# Shaping a nanobody against pig CD59

The starting design is a 122-residue nanobody with no reliably predicted way of sitting on its target, the UPAR/Ly6 domain of the pig (Sus scrofa) glycoprotein CD59.

Target sequence: LQCYNCINPAGSCTTAMNCSHNQDACIFVEAVPPKTYYQCWRFDECNFDFISRNLAEKKLKYNCCRKDLCNKSDATIS

Starting nanobody: QVQLVETGGGLVQPGGSLRLSCTASGYTLSNYYNNWVRQAPGKGLEWLSGIEGKSGTIYYVDSVKGRFTISRDNAKNTLYLQMNSLQPDDTAVYFCARIDDEEGSTRFKYYWGQGTQVTVSS

Predicted complex (target, then binder):
Amino acid sequence: LQCYNCINPAGSCTTAMNCSHNQDACIFVEAVPPKTYYQCWRFDECNFDFISRNLAEKKLKYNCCRKDLCNKSDATIS
Amino acid sequence: QVQLVETGGGLVQPGGSLRLSCTASGYTLSNYYNNWVRQAPGKGLEWLSGIEGKSGTIYYVDSVKGRFTISRDNAKNTLYLQMNSLQPDDTAVYFCARIDDEEGSTRFKYYWGQGTQVTVSS
């Protein structure tokens, strides 16, 4: 499985990595204060409590997915 | 429609103080999460402080604790940032931002002001 792998990139995340054998998901996390995370992940750890503790983020939204490079963000223009 | 307008920026000497204002229209400021963010020349965005809507809980990034104070005036629908002991590396465009935690969404929604320039120089 390939996932994007960036922490708080200035634009789109373009760095990809091959996940470890035990990592069966990609994750995108948007935190407040504003910070974004793109990583390989375990699907069974795709929940608020584990993500919050692992990243040390108290306010966050997340999405996990199981396809190559699926953890990309769509820009939102307000 | 939601609008945010920052004022109060300007030129100040090192060690000086400045109070920024952000007037909100189209919503009641005390019902939402309102924040200050800055962007130094050639740098990315740096979140500084936020104040939650009804709870009023206040957060600061460590680098500004003790120097900057966030507050609001609900009667004027205005957010403030009191900045003390300013140094040249505080030079930036300062934005206020509303950040919504929309239920059922995988993303936060951001509403930005246009920013106000703060320059700290001798």
């Amino acid at each position: 499985l390939q996932c994007y792998n960036c922490i708080n990139p200035a634009g789109s995340c373009t760095t990809a990595m091959n996940c470890s054998h035990n990592q069966d998901a990609c994750i995108f996390v948007e935190a407040v204060p504003p910070k974004t995370y793109y990583q390989c992940w375990r699907f069974d750890e795709c929940n608020f409590d584990f993500i919050s503790r692992n990243l040390a983020e108290k306010k966050l939204k997340y999405n996990c997915c199981r396809k190559d490079l699926c953890n990309k963000s769509d820009a939102t223009i307000s | 429609q939601v609008q945010l307008v920052e004022t109060g920026g300007g030129l100040v000497q090192p060690g000086g103080s400045l109070r920024l204002s952000c007037t909100a229209s189209g919503y009641t400021l005390s019902n939402y999460y309102n924040n200050w963010v800055r962007q130094a020349p050639g740098k990315g965005l740096e979140w500084l402080s936020g104040i939650e809507g009804k709870s009023g809980t206040i957060y600061y990034v460590d680098s500004v604790k003790g120097r900057f104070t966030i507050s609001r005036d609900n009667a004027k629908n205005t957010l403030y940032l009191q900045m003390n002991s300013l140094q040249p590396d505080d030079t930036a465009v300062y934005f206020c931002a509303r950040i919504d935690d929309e239920e059922g969404s995988t993303r936060f929604k951001y509403y930005w002001g246009q920013g106000t320039q703060v320059t700290v120089s001798s």

Every structure and outcome here is computed from models of the interface, not measured. Residues are numbered sequentially along each chain, not by an antibody scheme. Each step makes replacements in the working design, the best nanobody so far, and is compared with it.

## 1. What does E102V/R107D/K109L do in CDR3?

The variant is predicted to bind more weakly and is dropped. It removes two charges and reverses a third, but neither version sits reliably enough for contacts to explain the loss.

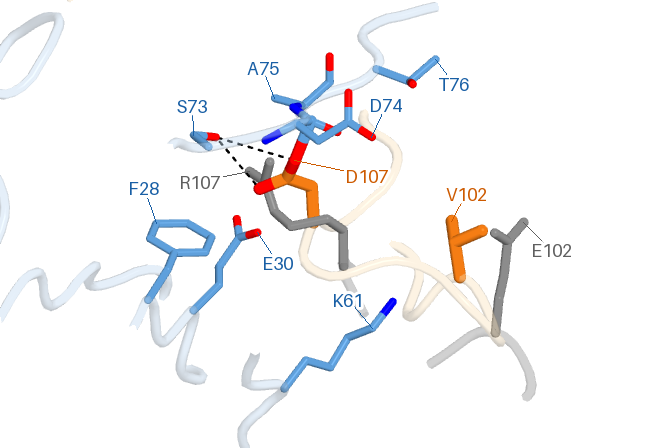
R107D and E102V near target F28, E30 and K61, with old side chains gray, new ones orange and target residues blue. Dashes in these pictures mark polar contacts in a single prediction; the text goes by what most predictions agree on, which may be fewer bonds.

## 2. What comes of Y33F in CDR1?

Predicted binding is about the same, so Y33 stays. Removing the ring's hydroxyl leaves the nanobody's placement uncertain.

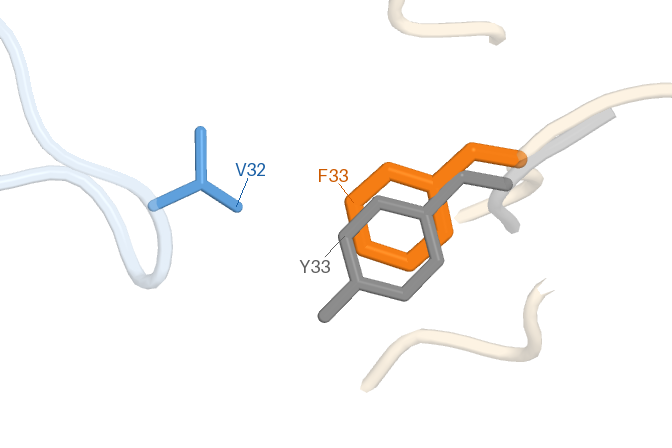
Y33F beside target V32.

## 3. How does Y110H fare in CDR3?

It leaves predicted binding essentially unchanged and is not kept. The smaller, more polar ring brings no settled pose either.

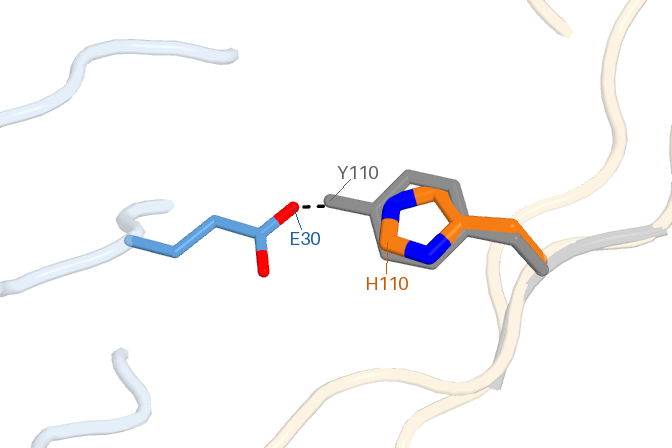
Y110H near target E30, with the old binder laid onto the new pose.

## 4. What happens with D101Y/S105W/R107G in CDR3?

This trio is predicted to bind more weakly and is set aside. It adds two aromatic rings and a flexible glycine, with no trustworthy contacts to show which matters.

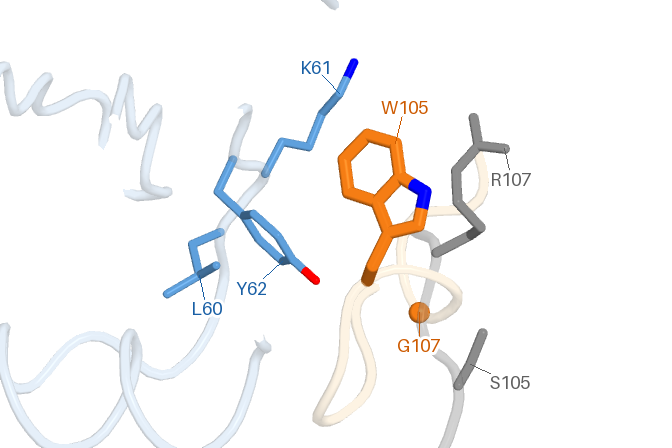
R107G and S105W overlaid on the new pose, near target L60, K61 and Y62.

## 5. What is the effect of F108K in CDR3?

With lysine in place of the ring, the nanobody is predicted to bind more weakly. Both poses are uncertain, so the cause is unclear. The starting sequence remains the working design.

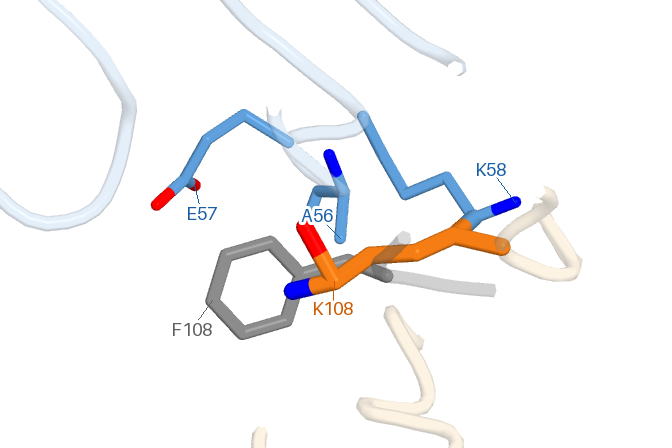
F108K overlaid on the new pose, near target A56, E57 and K58.

## 6. What does R107F/Y111D do in CDR3?

The pair is predicted to bind slightly more tightly and becomes the working design. A credible pose appears, in which binder F107 only grazes target K61 and binder D111 has no consistent partner. These contacts do little to explain the gain, and this step alone cannot separate the replacements.

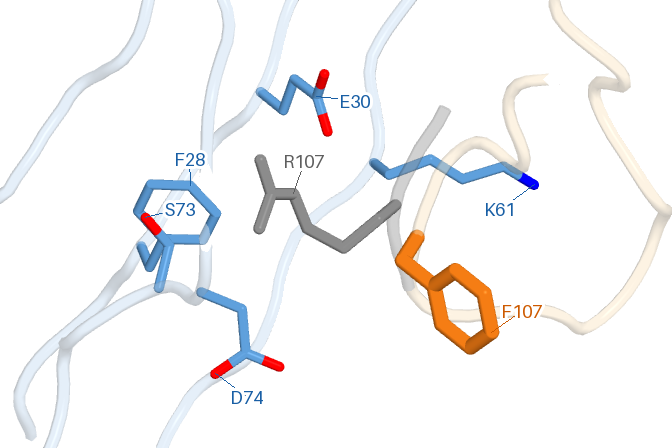
R107F near target F28, E30 and K61.

## 7. How does F108L fare in CDR3?

The leucine variant is predicted to bind more weakly, so F108 stays. That ring lies against target E30, A31, V32, K59, L60 and K61, spanning two strands. With leucine the pose becomes uncertain, suggesting that this patch needs a broad, flat side chain as well as a hydrophobic one.

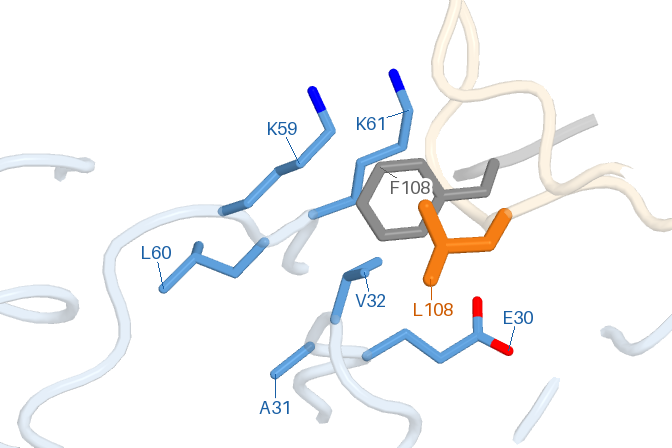
F108L among target E30 to V32 and K59 to K61.

## 8. What follows from Y59M/D101A/S105Q in CDR2 and CDR3?

The result is predicted to bind more weakly and is discarded. Beforehand, binder Y59 rests on target P33, D101 forms salt bridges with target K59 and K61, and S105 has a backbone hydrogen bond to K61. Afterward, no dependable pose remains. Losing the acid beside two lysines is a plausible cause, though it is not tested alone.

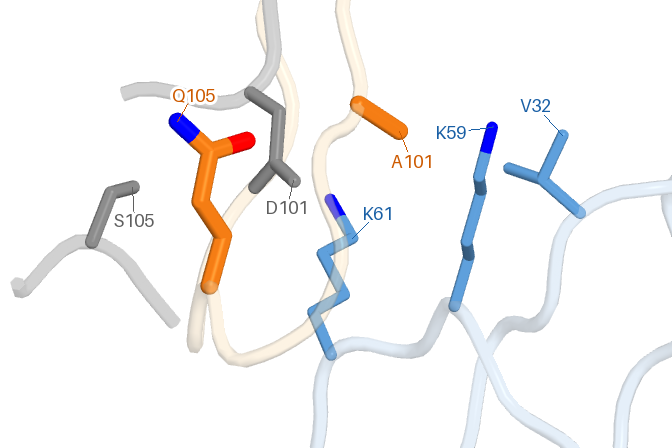
D101A and S105Q near target V32, K59 and K61.

## 9. What about I99F/F107S/F108E in CDR3?

This variant is predicted to bind more weakly and is not kept. In the working design, I99 leans on target V32, F107 brushes K61 and F108 covers the two-strand patch; the variant has no clear placement. Putting an acid where the ring meets target E30 may cost packing and add repulsion, but all three replacements could contribute.

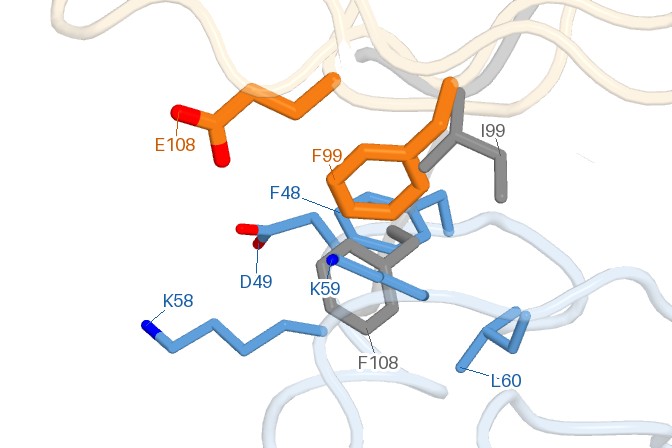
F108E and I99F overlaid on the new pose, near target F48, D49 and K58 to L60.

## 10. What does F107R do in CDR3?

The nanobody is predicted to bind far more tightly, and arginine is carried forward. Where phenylalanine hardly reaches target K61, R107 lies against target F28, forms a salt bridge with E30 and hydrogen-bonds to S73. Its long stem and charged tip appear to suit this mixed surface. Elsewhere, binder L45 gains a backbone-to-backbone hydrogen bond with target S78, T106 meets target N63, and F108 gains a backbone hydrogen bond to target E30.

The working design now differs from the start only by Y111D. That replacement therefore helps in its own right, perhaps by influencing the loop's shape.

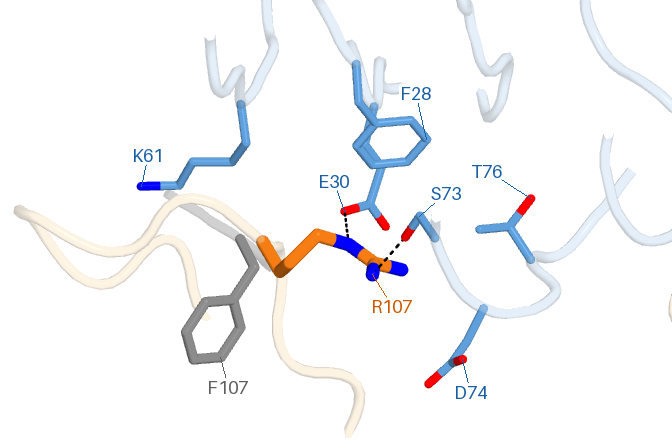
F107R among target F28, E30, K61 and S73.

## 11. What comes of E52D/E103P/S105T in CDR2 and CDR3?

This set is predicted to bind more tightly and is adopted. Binder T105 keeps the backbone hydrogen bond to target K61 and adds another hydrogen bond to it. D52 just reaches target K59, whereas E52 has no steady contact, and P103 skims K61 as E103 does. Binder T106 gains packing against target Y62, while D101 loses its packing against K59. The added bond or a loop stiffened by proline may help, but neither is isolated.

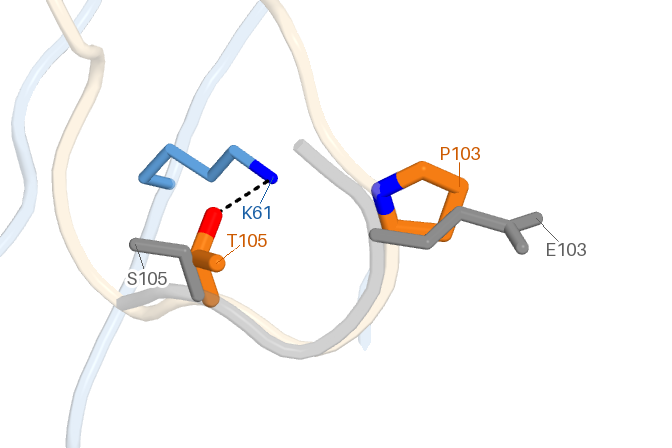
S105T and E103P beside target K61.

## 12. How does D101H/E102D/R107N fare in CDR3?

It is predicted to bind far more weakly and is dropped. In the working design, D101 pairs with target K59 and K61, E102 has a backbone hydrogen bond to K61, and R107 engages F28, E30 and S73. The variant cannot be placed reliably, plausibly because it gives up salt bridges at both positions 101 and 107.

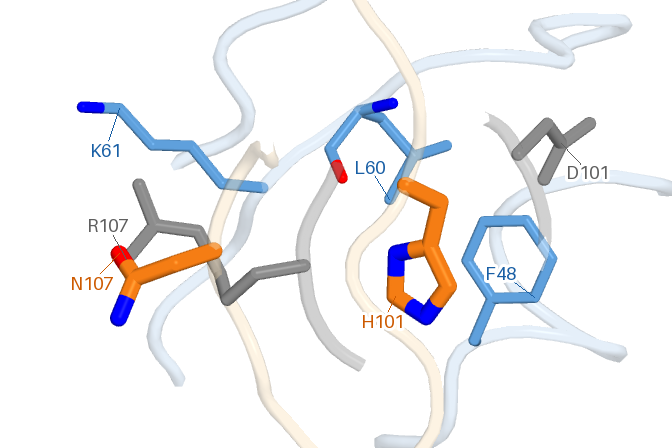
R107N and D101H overlaid on the new pose, near target F48, L60 and K61.

## 13. What is the effect of D52R in CDR2?

With arginine here, the nanobody is predicted to bind far more weakly, so D52 stays. The aspartate touches target K59 only lightly, yet the replacement unsettles the whole pose. A long positive side chain may crowd or repel that lysine.

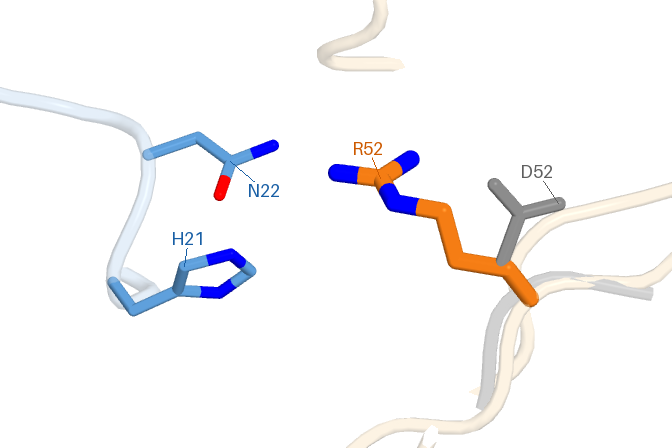
D52R overlaid on the new pose, near target H21 and N22.

## 14. What happens with I99T in CDR3?

The variant is predicted to bind slightly more tightly and becomes the working design. Isoleucine presses against target V32, which threonine only brushes. In the binder's framework, W47 gains packing against target I77 as L45 loses it. A small shift in seating may be responsible, though the contacts give no clear reason.

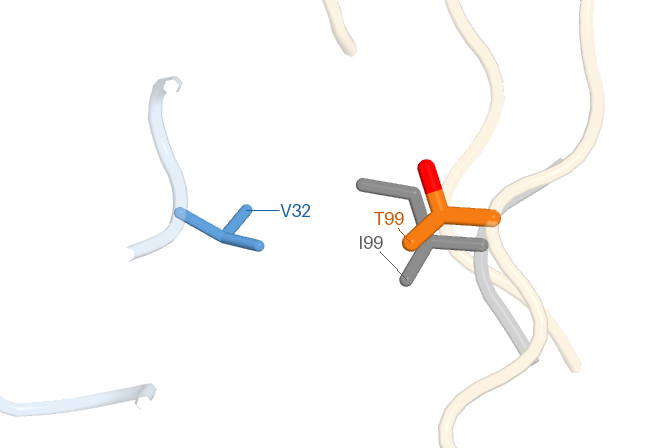
I99T beside target V32.

## 15. What does I58T do in CDR2?

This design is predicted to bind far more weakly, so I58 is retained. The isoleucine has no lasting target contact, yet with threonine the pose becomes uncertain. Contacts do not explain this; I58 may support CDR2 and its neighbor Y59.

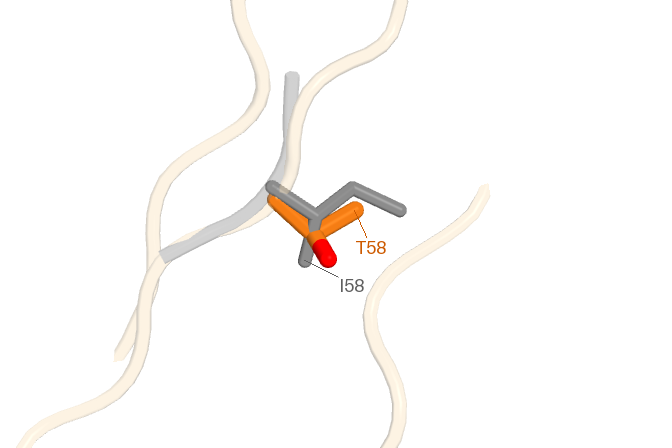
I58T, with the old binder laid onto the new pose.

## 16. What follows from N31D/Y33F/S55T in CDR1 and CDR2?

The combination is predicted to bind more tightly, and all three replacements are kept. Binder Y33 meets target V32, while F33 lies against both V32 and P33, a nonpolar spot that may prefer a plain ring. Positions 31 and 55 make no steady contact before or after. Y33F alone makes little difference in step 2, in another background, so it cannot take sole credit.

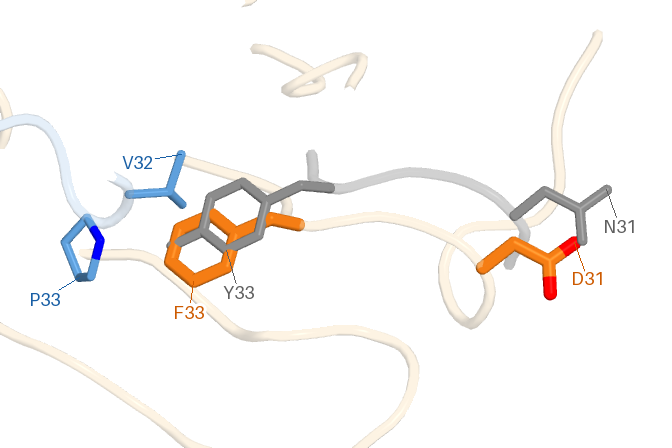
Y33F and N31D with target V32 and P33.

## 17. What about F33M/F108N in CDR1 and CDR3?

The pair is predicted to bind far more weakly and is set aside. It removes the binder ring on target V32 and P33, along with the one on E30, A31, V32, L60 and K61. No reliable pose remains, probably because so much packing is lost.

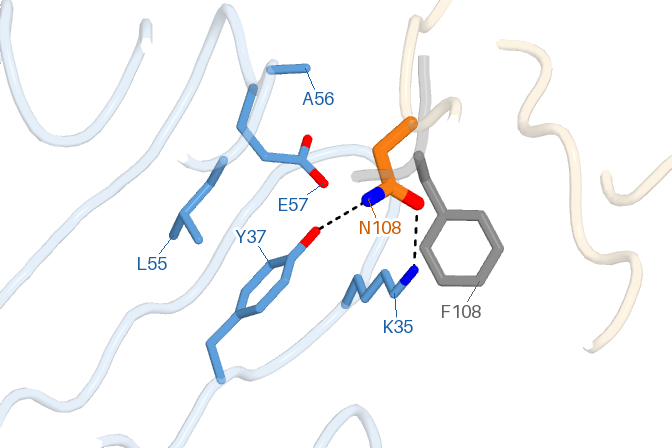
F108N overlaid on the new pose, near target K35, Y37 and L55 to E57.

## 18. How does F108N fare alone?

By itself, it too is predicted to bind far more weakly, and F108 stays. Even with binder F33 present, the pose becomes uncertain. Small, polar asparagine presumably cannot cover the two strands, which fits the losses with lysine and leucine here.

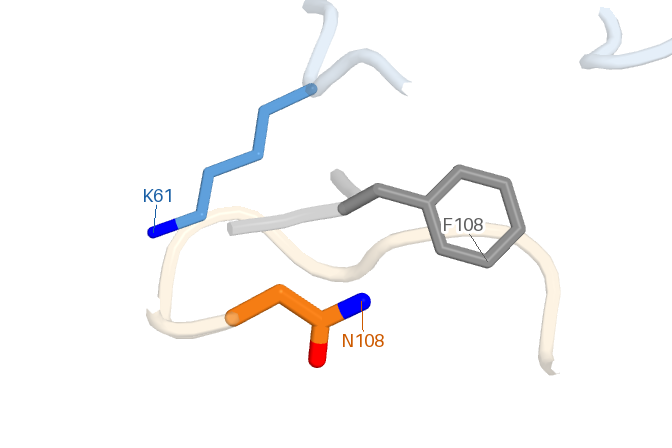
F108N overlaid on the new pose, near target K61.

## Which design comes out on top?

The working design from step 16, carrying N31D/Y33F/E52D/S55T/I99T/E103P/S105T/Y111D, is predicted to bind far more tightly than the start, with a confidently modelled interface.

Final nanobody: QVQLVETGGGLVQPGGSLRLSCTASGYTLSDYFNNWVRQAPGKGLEWLSGIDGKTGTIYYVDSVKGRFTISRDNAKNTLYLQMNSLQPDDTAVYFCARTDDEPGTTRFKYDWGQGTQVTVSS

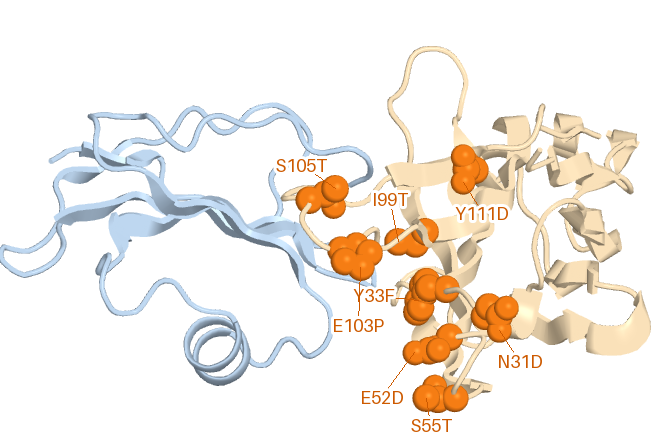
The whole final complex, with the target pale blue, the binder pale orange and side chains that differ from the start as orange spheres.

## What does this target want from a binder?

The predictions favor a CDR3 anchored by phenylalanine at 108, covering target E30 to V32, L60 and K61, and arginine at 107. In the final model, that arginine rests on target F28, pairs with E30 and hydrogen-bonds to T76 and the D74 backbone.

They also favor acids and hydrogen-bonding groups around the target's lysines. Binder D52 ends up in a salt bridge with K59 and D101 with K61, while E102 and T105 hydrogen-bond to K61. Aromatic binder residues F33, W47 and Y59 cover the target's V32 to P34 loop. Binder V37, W47, Y110 and W112 surround target I77, and L45 and W47 make backbone bonds with S78, although the framework positions are untested.

Aspartate at binder 111 and isoleucine at 58 are favored despite having no steady target contact. The predictions argue against nonaromatic side chains at 108, a positive one at 52, threonine at 58, and combinations that strip the charges from 101 and 107.